# Nanobody design against a bacterial Rieske protein

The target was a bacterial Rieske (2Fe-2S) protein, with this sequence: MPEREKHWMRDFPAPSDEDSYVTRREFTKFLGLTSLAFFIGTLAAAGRKLWKSFAERQAPPLAVAAADELPVGGFKLFNYPAPDDHCILLRLDETKFVAFDQHCTHLACPVVFDAAKRQLACPCHKGFFDAEDGRVLAGPAKRPLTRLAVSIRDRRVWAELSAEERA

The starting nanobody, numbered sequentially along its chain, was: QVQLQESGGGLVQPGGSLRLSCAASGSSDDFNIFGWYRQTPGNQRELVATIMEGGSTRYADSLKGRFTISRENAENTVYLQMNSLKPEDTAIYYCKYVVFRENGLADEYWGQGTQVTVSS

This is the structural model for those sequences.
Amino acid sequence: MPEREKHWMRDFPAPSDEDSYVTRREFTKFLGLTSLAFFIGTLAAAGRKLWKSFAERQAPPLAVAAADELPVGGFKLFNYPAPDDHCILLRLDETKFVAFDQHCTHLACPVVFDAAKRQLACPCHKGFFDAEDGRVLAGPAKRPLTRLAVSIRDRRVWAELSAEERA
Amino acid sequence: QVQLQESGGGLVQPGGSLRLSCAASGSSDDFNIFGWYRQTPGNQRELVATIMEGGSTRYADSLKGRFTISRENAENTVYLQMNSLKPEDTAIYYCKYVVFRENGLADEYWGQGTQVTVSS
């Protein structure tokens, strides 16, 4: 008897074939919908990151200071390209202006300018960088400070991402 | 093309005064800085004073109070007033003119130099 052959199934209260089919079909639909939603959300997050990266590379130049604002040995803090991107502009001599990302390349501590030694010092782990080109002089950092391009036009000091950073 | 014309040098007795001038012709309407430098035989050129277009000045520490730099922007001319001259001020004085171009480069121009001699 077909129903007697399924007698042992009654001892395990499993759903009927129609209930099991509907439950599996709805479970598969939920798996498909949740997987699709996660996939779309991942693509949207990845796309937002890529677009932000591209937009930052296209950031227009920023006027940081008036050309005669800083004395030799002076500095000015600014944010570029975004409000949380902390940067520092230095005047090394009468004709030389340089700008860097202020974050130490070791653990992102803000560097401080020492005009007498012409160095940028990281206070966290005694890192030192050359003020002219940002190269590592001492300490745990493995790469130079990120340098911005600086120019003087319209009696203002302009900063922008270097050609290398835009690439 | 920028050209610099220096004048005002010469021979003077100790304690005397001289006024150097340097005019820049052929310049553009770009931000610029004038400077005076001097050189004695066997030594490197040393800064005497600089003046920015906006009037901010910087002097060598050793010359504090005796020399005054000024500029006339309308004629694009810089002056160096040298007072209480001493024999050690004997040198060739050079005008330097720096123009900041829109391409982000600074073009530097030097005068031919003018001799200042302080002796009895």
């Amino acid at each position: 008897m077909p129903e007697r052959e399924k007698h042992w199934m009654r001892d395990f209260p499993a759903p009927s074939d129609e209930d099991s089919y509907v439950t599996r079909r709805e479970f598969t639909k939920f798996l498909g919908l949740t997987s699709l939603a996660f996939f779309i959300g991942t693509l949207a997050a990845a796309g937002r990151k890529l677009w932000k990266s591209f937009a930052e590379r296209q950031a227009p130049p920023l006027a940081v200071a008036a050309a005669d604002e800083l004395p030799v040995g002076g500095f000015k803090l600014f944010n570029y390209p975004a409000p949380d991107d902390h940067c520092i502009l230095l005047r090394l001599d009468e004709t030389k202006f340089v700008a860097f990302d202020q974050h130490c390349t070791h653990l992102a501590c803000p560097v401080v300018f020492d005009a007498a030694k012409r160095q940028l010092a990281c206070p966290c782990h005694k890192g030192f960088f050359d003020a002219e080109d940002g190269r590592v002089l001492a300490g745990p950092a493995k790469r130079p400070l990120t340098r911005l391009a600086v120019s003087i036009r319209d009696r203002r000091v302009w900063a922008e991402l270097s050609a290398e950073e835009r690439a | 093309q920028v050209q610099l014309q220096e004048s005002g040098g010469g021979l003077v007795q100790p304690g005397g005064s001289l006024r150097l001038s340097c005019a820049a012709s052929g310049s553009s309407d770009d931000f610029n800085i004038f400077g005076w430098y001097r050189q004695t035989p066997g030594n490197q050129r040393e800064l005497v004073a600089t003046i920015m277009e906006g009037g901010s000045t910087r002097y060598a520490d050793s010359l504090k109070g005796r020399f005054t730099i000024s500029r006339e922007n309308a004629e694009n001319t810089v002056y160096l007033q040298m007072n209480s001259l001493k024999p050690e001020d004997t040198a060739i004085y050079y005008c330097k003119y720096v123009v900041f171009r829109e391409n982000g480069l600074a073009d530097e121009y030097w005068g031919q130099g003018t001799q200042v001699t302080v002796s009895s």

All structures and binding effects described here were computed with a model rather than measured.

Trial 1. The variant with valine 98 to threonine and glutamate 108 to leucine was predicted to engage the target less strongly than the starting design, our first running best. In the binder's CDR3, Val98 had rested against the target's Thr95, while Glu108 had only grazed it. The variant could not be docked reliably. Threonine puts a hydroxyl in place of one of valine's methyls, which may have spoiled a nonpolar contact, but either substitution could have been responsible.

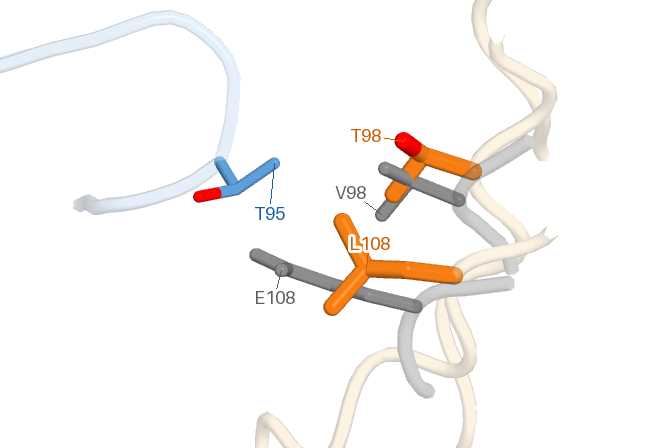
Valine 98 to threonine and glutamate 108 to leucine near Thr95, with old side chains in gray, new ones in orange and target residues in blue. These views use one predicted model apiece and draw its polar contacts as dashes; the description keeps to bonds found in a majority of the models.

Trial 2. Phenylalanine 100 to glutamate, with glycine 104 to serine, rendered the binder less sticky toward the target in the prediction. Phe100 of CDR3 had lain against the target's Thr95, Phe97 and Ile152, and Gly104 had just reached Val150 and Ser151. No dependable pose emerged. A charge is costly to bury on such a largely hydrophobic patch, so I suspected the glutamate, though the serine was not cleared.

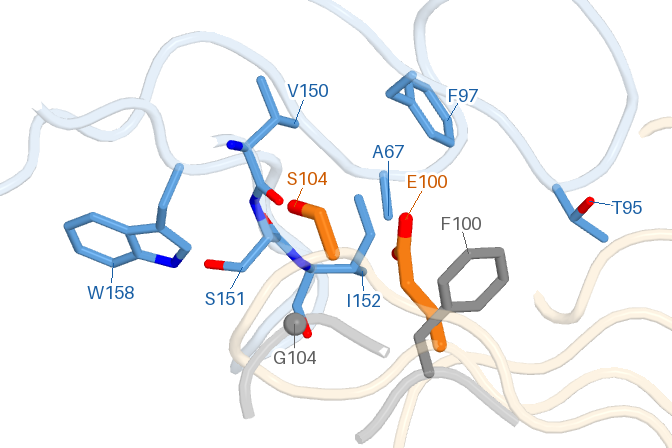
Phenylalanine 100 to glutamate and glycine 104 to serine, laid onto the earlier pose near the target's Thr95, Phe97, Val150, Ser151 and Ile152.

Trial 3. We next looked at isoleucine 33 to phenylalanine with glycine 104 to glutamate, and the predicted call was reduced binding. Both original residues had made only faint contact, Ile33 of CDR1 with the target's Arg91 and Glu94, and Gly104 with Val150 and Ser151. The model could not place the variant with confidence. Both replacements added bulk, and there may have been too little room for one or both.

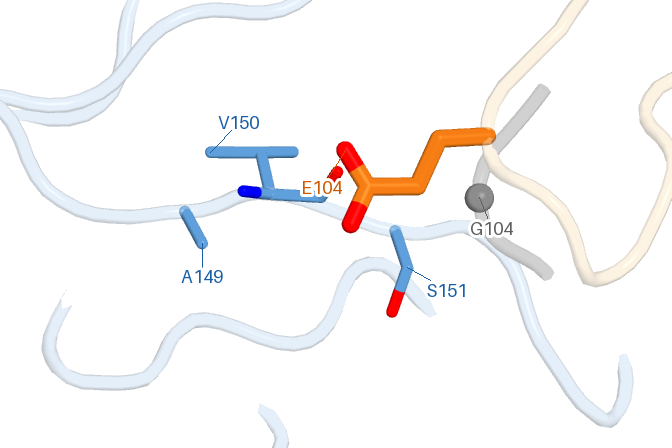
Glycine 104 to glutamate beside the target's Ala149, Val150 and Ser151.

Trial 4. Our model suggested that phenylalanine 100 to asparagine hindered recognition of the target. With the ring gone from the target's Thr95, Phe97 and Ile152, no convincing complex formed. This substitution came alone, and asparagine is neutral, so an added charge was not needed to do harm here. I inferred that the patch called for a large nonpolar side chain.

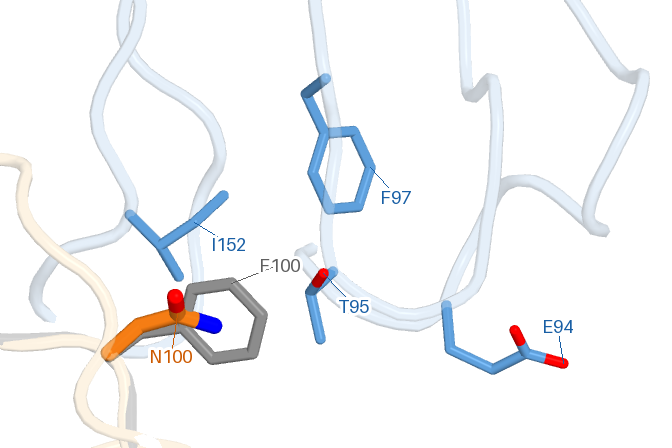
Phenylalanine 100 to asparagine, laid onto the earlier pose near the target's Thr95, Phe97 and Ile152.

Trial 5. The binder was altered by arginine 58 to lysine, and its predicted grip loosened. Arg58 in CDR2 had leaned on the target's Val72 and formed a salt bridge with Glu94. Lysine kept the positive charge, yet left the pose uncertain. Arginine's longer reach and flat guanidinium group probably let it serve both partners in a way lysine could not.

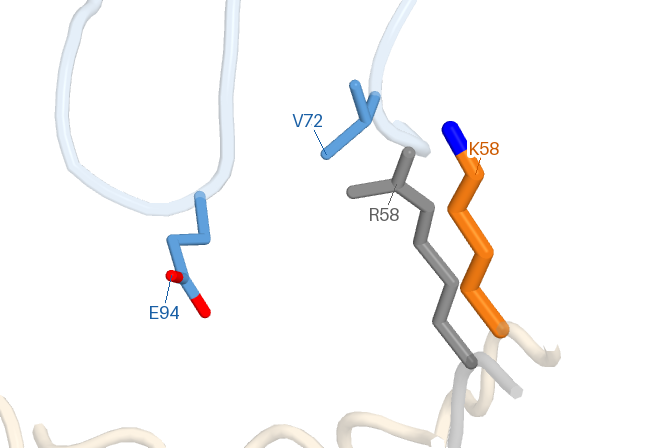
Arginine 58 to lysine near the target's Val72 and Glu94.

Trial 6. The variant with phenylalanine 31 to proline and arginine 101 to histidine was expected to engage the target less strongly than the running best did. Phe31 in CDR1 had nestled among the target's Ala67, Asp68, Ile152 and Arg155, whereas Arg101 in CDR3 had merely brushed Ile152. No reliable arrangement was found. Proline removes the aromatic ring and constrains the backbone, making it the likelier, though unproven, cause.

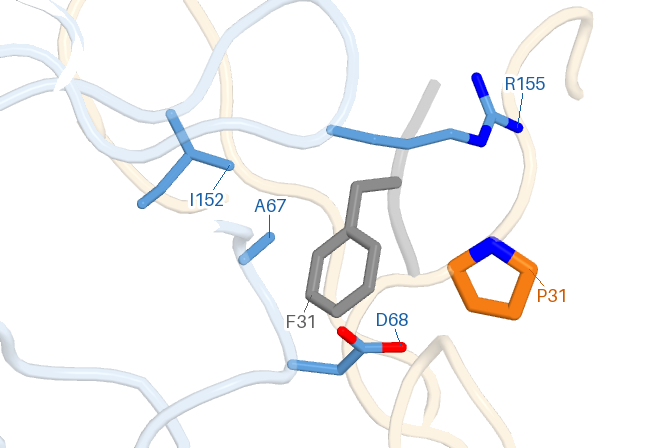
Phenylalanine 31 to proline, laid onto the earlier pose near the target's Ala67, Asp68, Ile152 and Arg155.

Trial 7. Phenylalanine 31 to isoleucine, with glycine 104 to glutamine, made the modelled binder less sticky. Again the model settled on no pose. Isoleucine is hydrophobic, but its short, branched shape may not have spanned the target's surface from Ala67 to Arg155 as the ring had. Glutamine might equally have crowded Val150 and Ser151.

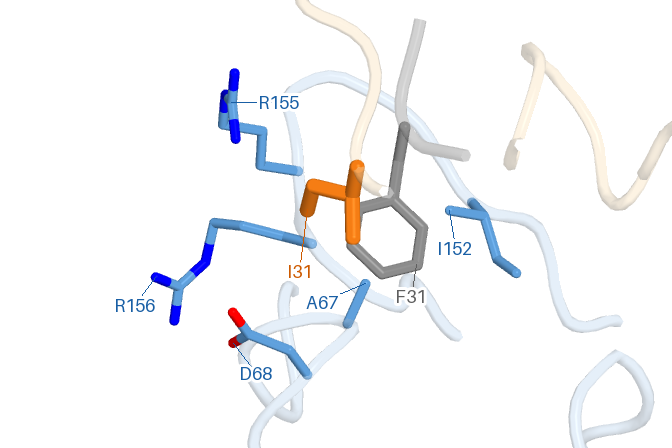
Phenylalanine 31 to isoleucine near the target's Ala67, Asp68, Ile152 and Arg155.

Trial 8. For phenylalanine 31 to tyrosine, the predicted call was enhanced binding. Tyr31 kept the ring's contacts with the target's Ala67, Asp68, Ile152 and Arg155 and added a hydrogen bond to Asp68. The binder's Ile33 also settled against Glu94. Tyrosine seemed to suit a site where nonpolar surface bordered an acid, since it offered both a ring and a hydroxyl. This variant became the running best.

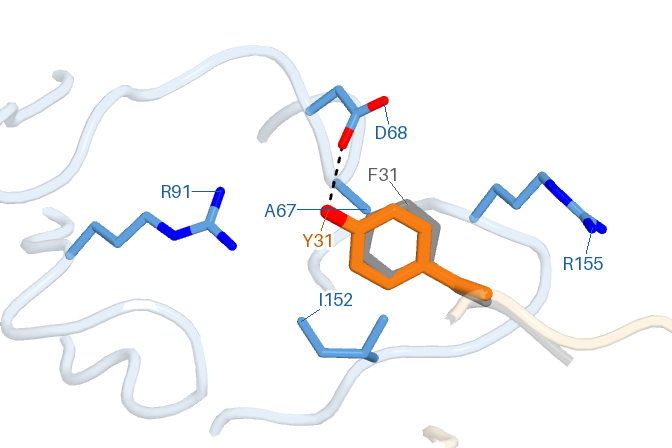
Phenylalanine 31 to tyrosine near the target's Ala67, Asp68, Arg91, Ile152 and Arg155.

Trial 9. The model suggested that valine 98 to isoleucine, with glycine 104 to alanine, enhanced recognition of the target. Ile98 stayed against the target's Thr95, and the binder's Ala106 now joined it there. Gly104 had lightly touched Ser151 and Ile152, and Ala104 grazed only Ser151. A little more hydrocarbon may have filled the space around Thr95, or alanine may have steadied the loop. The two effects could not be separated, and both substitutions were carried forward.

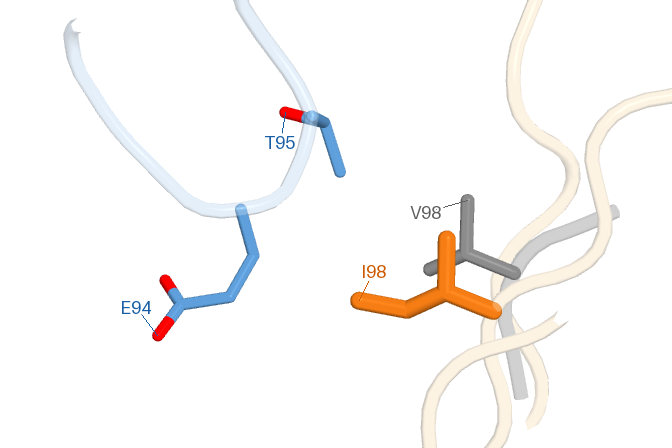
Valine 98 to isoleucine beside the target's Glu94 and Thr95.

Trial 10. The binder received aspartate 30 to leucine and leucine 105 to glutamate, and its computed grip tightened. Position 30 in CDR1 hydrogen-bonded to the target's Arg155 through its backbone both before and after, and position 105 in CDR3 had no lasting contact in either form, so the new side chains did not directly explain the gain.

The differences lay around them. The binder's Asp29 gained a backbone hydrogen bond to Arg155, Phe100 made renewed contact with Phe97, and Glu102 formed a backbone-to-backbone hydrogen bond with Ile152, while Tyr31 slipped off Arg155. Perhaps the loops had reseated. Both substitutions entered the running best.

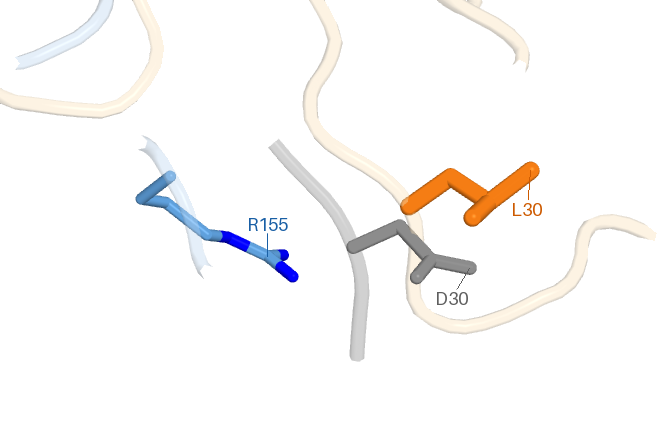
Aspartate 30 to leucine near the target's Arg155.

Trial 11. The glutamate 53 to aspartate variant was predicted to engage the target about as strongly as the running best did. The shorter acid in CDR2 kept the salt bridge to the target's Arg155 and also pressed against that residue, and Tyr31 gained a hydrogen bond to Arg91. However, the binder's Asp29 lost its salt bridge to Arg155, and Thr50 lost its hydrogen bond and packing with Glu94. Gains and losses apparently balanced, and Glu53 stayed.

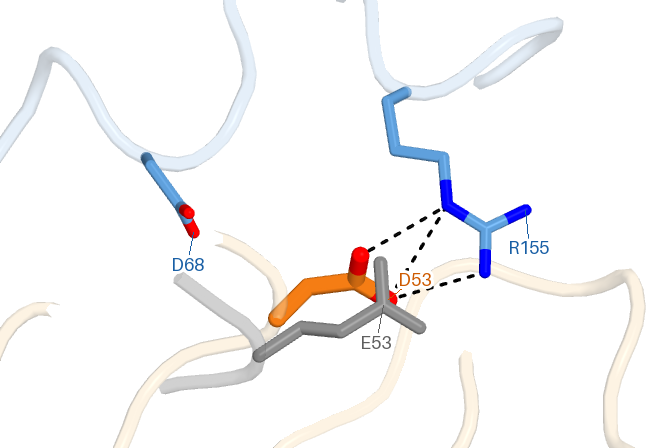
Glutamate 53 to aspartate near the target's Asp68 and Arg155.

Trial 12. Glutamate 53 to aspartate, now with asparagine 103 to aspartate, left the modelled binder about as sticky as the running best. Asp53 again paired with the target's Arg155, and position 103 in CDR3 only skimmed Val150 and Ser151 as either amide or acid. The binder's Tyr31 picked up contacts with Arg91 and Arg155, and Lys96 formed a salt bridge with Glu94, but Asp29 and Thr50 suffered the same losses as in the previous trial. Position 103 seemed too peripheral for the charge to matter, and neither substitution was kept.

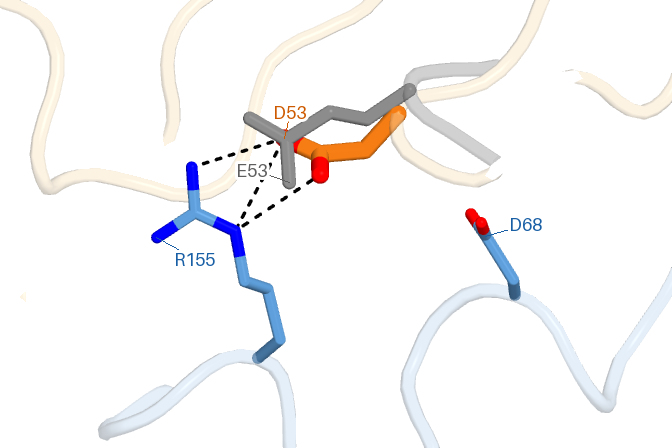
Glutamate 53 to aspartate, from the variant also carrying Asp103, near the target's Asp68 and Arg155.

Trial 13. We then examined alanine 106 to serine, where the predicted call was reduced binding. Ala106 had sat snugly on the target's Thr95, but serine hardly reached it. Although Tyr31 regained Arg155, the losses spread along CDR3: Phe100 came off Phe97, Glu102 off Arg153 and Ala104 off Ile152. The small nonpolar contact had probably helped seat the whole loop. We kept the alanine.

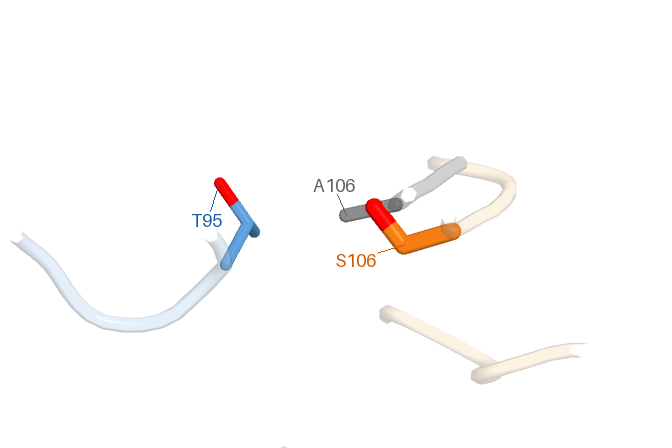
Alanine 106 to serine beside the target's Thr95.

Trial 14. Our model suggested that phenylalanine 34 to methionine, with glutamate 53 to aspartate, had little effect on recognition. Position 34 in CDR1 had no persistent target contact either way, and Asp53 held its salt bridge to the target's Arg155. The target's Glu94 exchanged partners, losing Thr50 but gaining a hydrogen bond from Tyr37, a salt bridge from Lys96 and packing from Ile98. The binder's Met52 also left Arg91. The rearrangement brought no net benefit, so the running best stood.

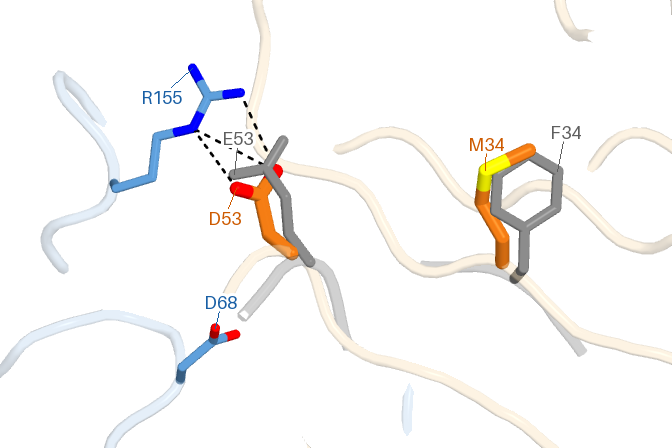
Glutamate 53 to aspartate and phenylalanine 34 to methionine, shown with the target's Asp68 and Arg155.

Trial 15. The binder was changed by glutamate 53 to methionine, and its predicted hold slackened. Methionine lay against the target's Arg155 but could not form a salt bridge. The binder's Asp29 lost its own salt bridge to that arginine, and both Asp29 and Leu30 lost their backbone hydrogen bonds to it. New contacts from Tyr31 to Arg155 and from Lys96 to Glu94 did not compensate. The acid at 53 may have held the arginine where CDR1 could reach it, and it was retained.

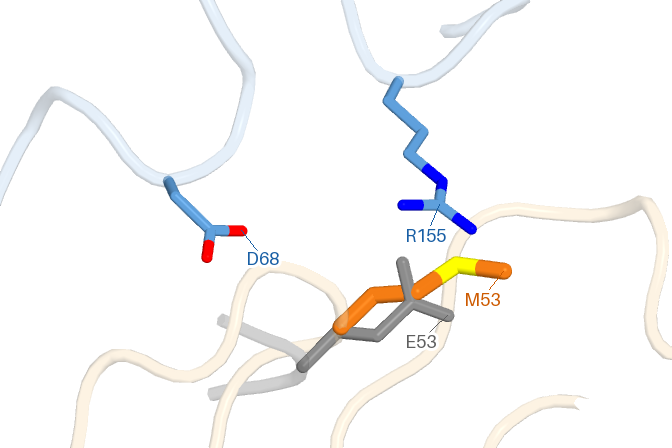
Glutamate 53 to methionine near the target's Asp68 and Arg155.

Trial 16. The variant with tyrosine 31 to arginine and arginine 58 to lysine was predicted to engage the target far less strongly than the running best did. Tyr31 had covered the target's Ala67 and Asp68 and hydrogen-bonded to the latter, while Arg58 had joined Val72 and Glu94. The variant had no trustworthy pose. Arginine at 31 sacrificed the ring and could have repelled the nearby Arg155, but Lys58 had already been unfavorable alone, so the blame could not be divided.

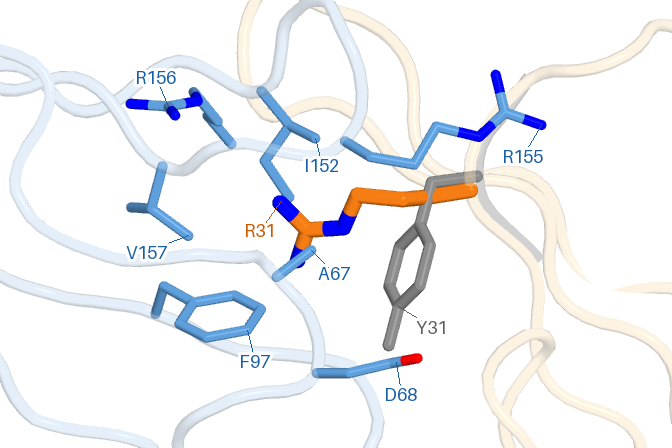
Tyrosine 31 to arginine, laid onto the earlier pose near the target's Ala67, Asp68, Ile152 and Arg155.

Trial 17. Glutamate 53 to asparagine rendered the binder far less sticky in the prediction. The neutral amide could not replace the salt bridge to the target's Arg155, and the complex could no longer be modelled with confidence. Since the similarly sized aspartate had been tolerated, charge appeared to matter more than length. The contacts did not establish why asparagine fared worse than methionine.

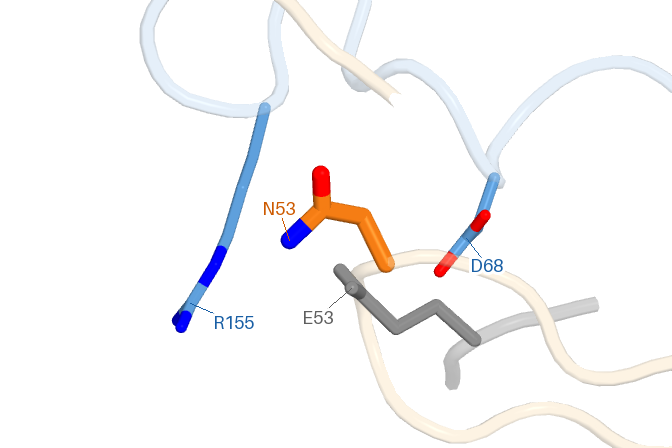
Glutamate 53 to asparagine near the target's Asp68 and Arg155.

The best design overall came from trial 10 and carried Leu30, Tyr31, Ile98, Ala104 and Glu105. It was predicted to bind far better than the starting nanobody, although its modelled interface was only moderately certain. Its sequence was: QVQLQESGGGLVQPGGSLRLSCAASGSSDLYNIFGWYRQTPGNQRELVATIMEGGSTRYADSLKGRFTISRENAENTVYLQMNSLKPEDTAIYYCKYIVFRENAEADEYWGQGTQVTVSS

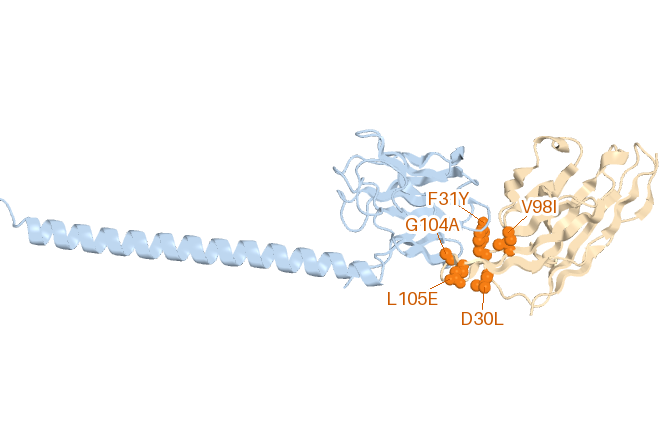
The whole final complex, with the target in pale blue, the binder in pale orange and side chains that differ from the start as orange spheres.

So what did this target want? Around its Arg155, the predictions favored an acid at binder position 53, either glutamate or aspartate, supported in the best design by Asp29 and the CDR1 backbone. Beside its Ala67 and Asp68, they favored an aromatic ring at 31, preferably tyrosine with its added hydrogen bond. At its Val72 and Glu94, they favored arginine at 58.

Across the target's Thr95, Phe97 and Ile152, the predictions favored a nonpolar CDR3 face, with phenylalanine at 100 and alanine at 106. Isoleucine at 98 and alanine at 104 also suited that face, though they were only tested together.

The clearest things to avoid, on these predictions, were neutral residues at 53, lysine at 58, and polar residues at 100 or 106. Nonaromatic residues at 31, threonine at 98 and polar side chains at 104 also looked unfavorable, but each was seen only alongside another substitution.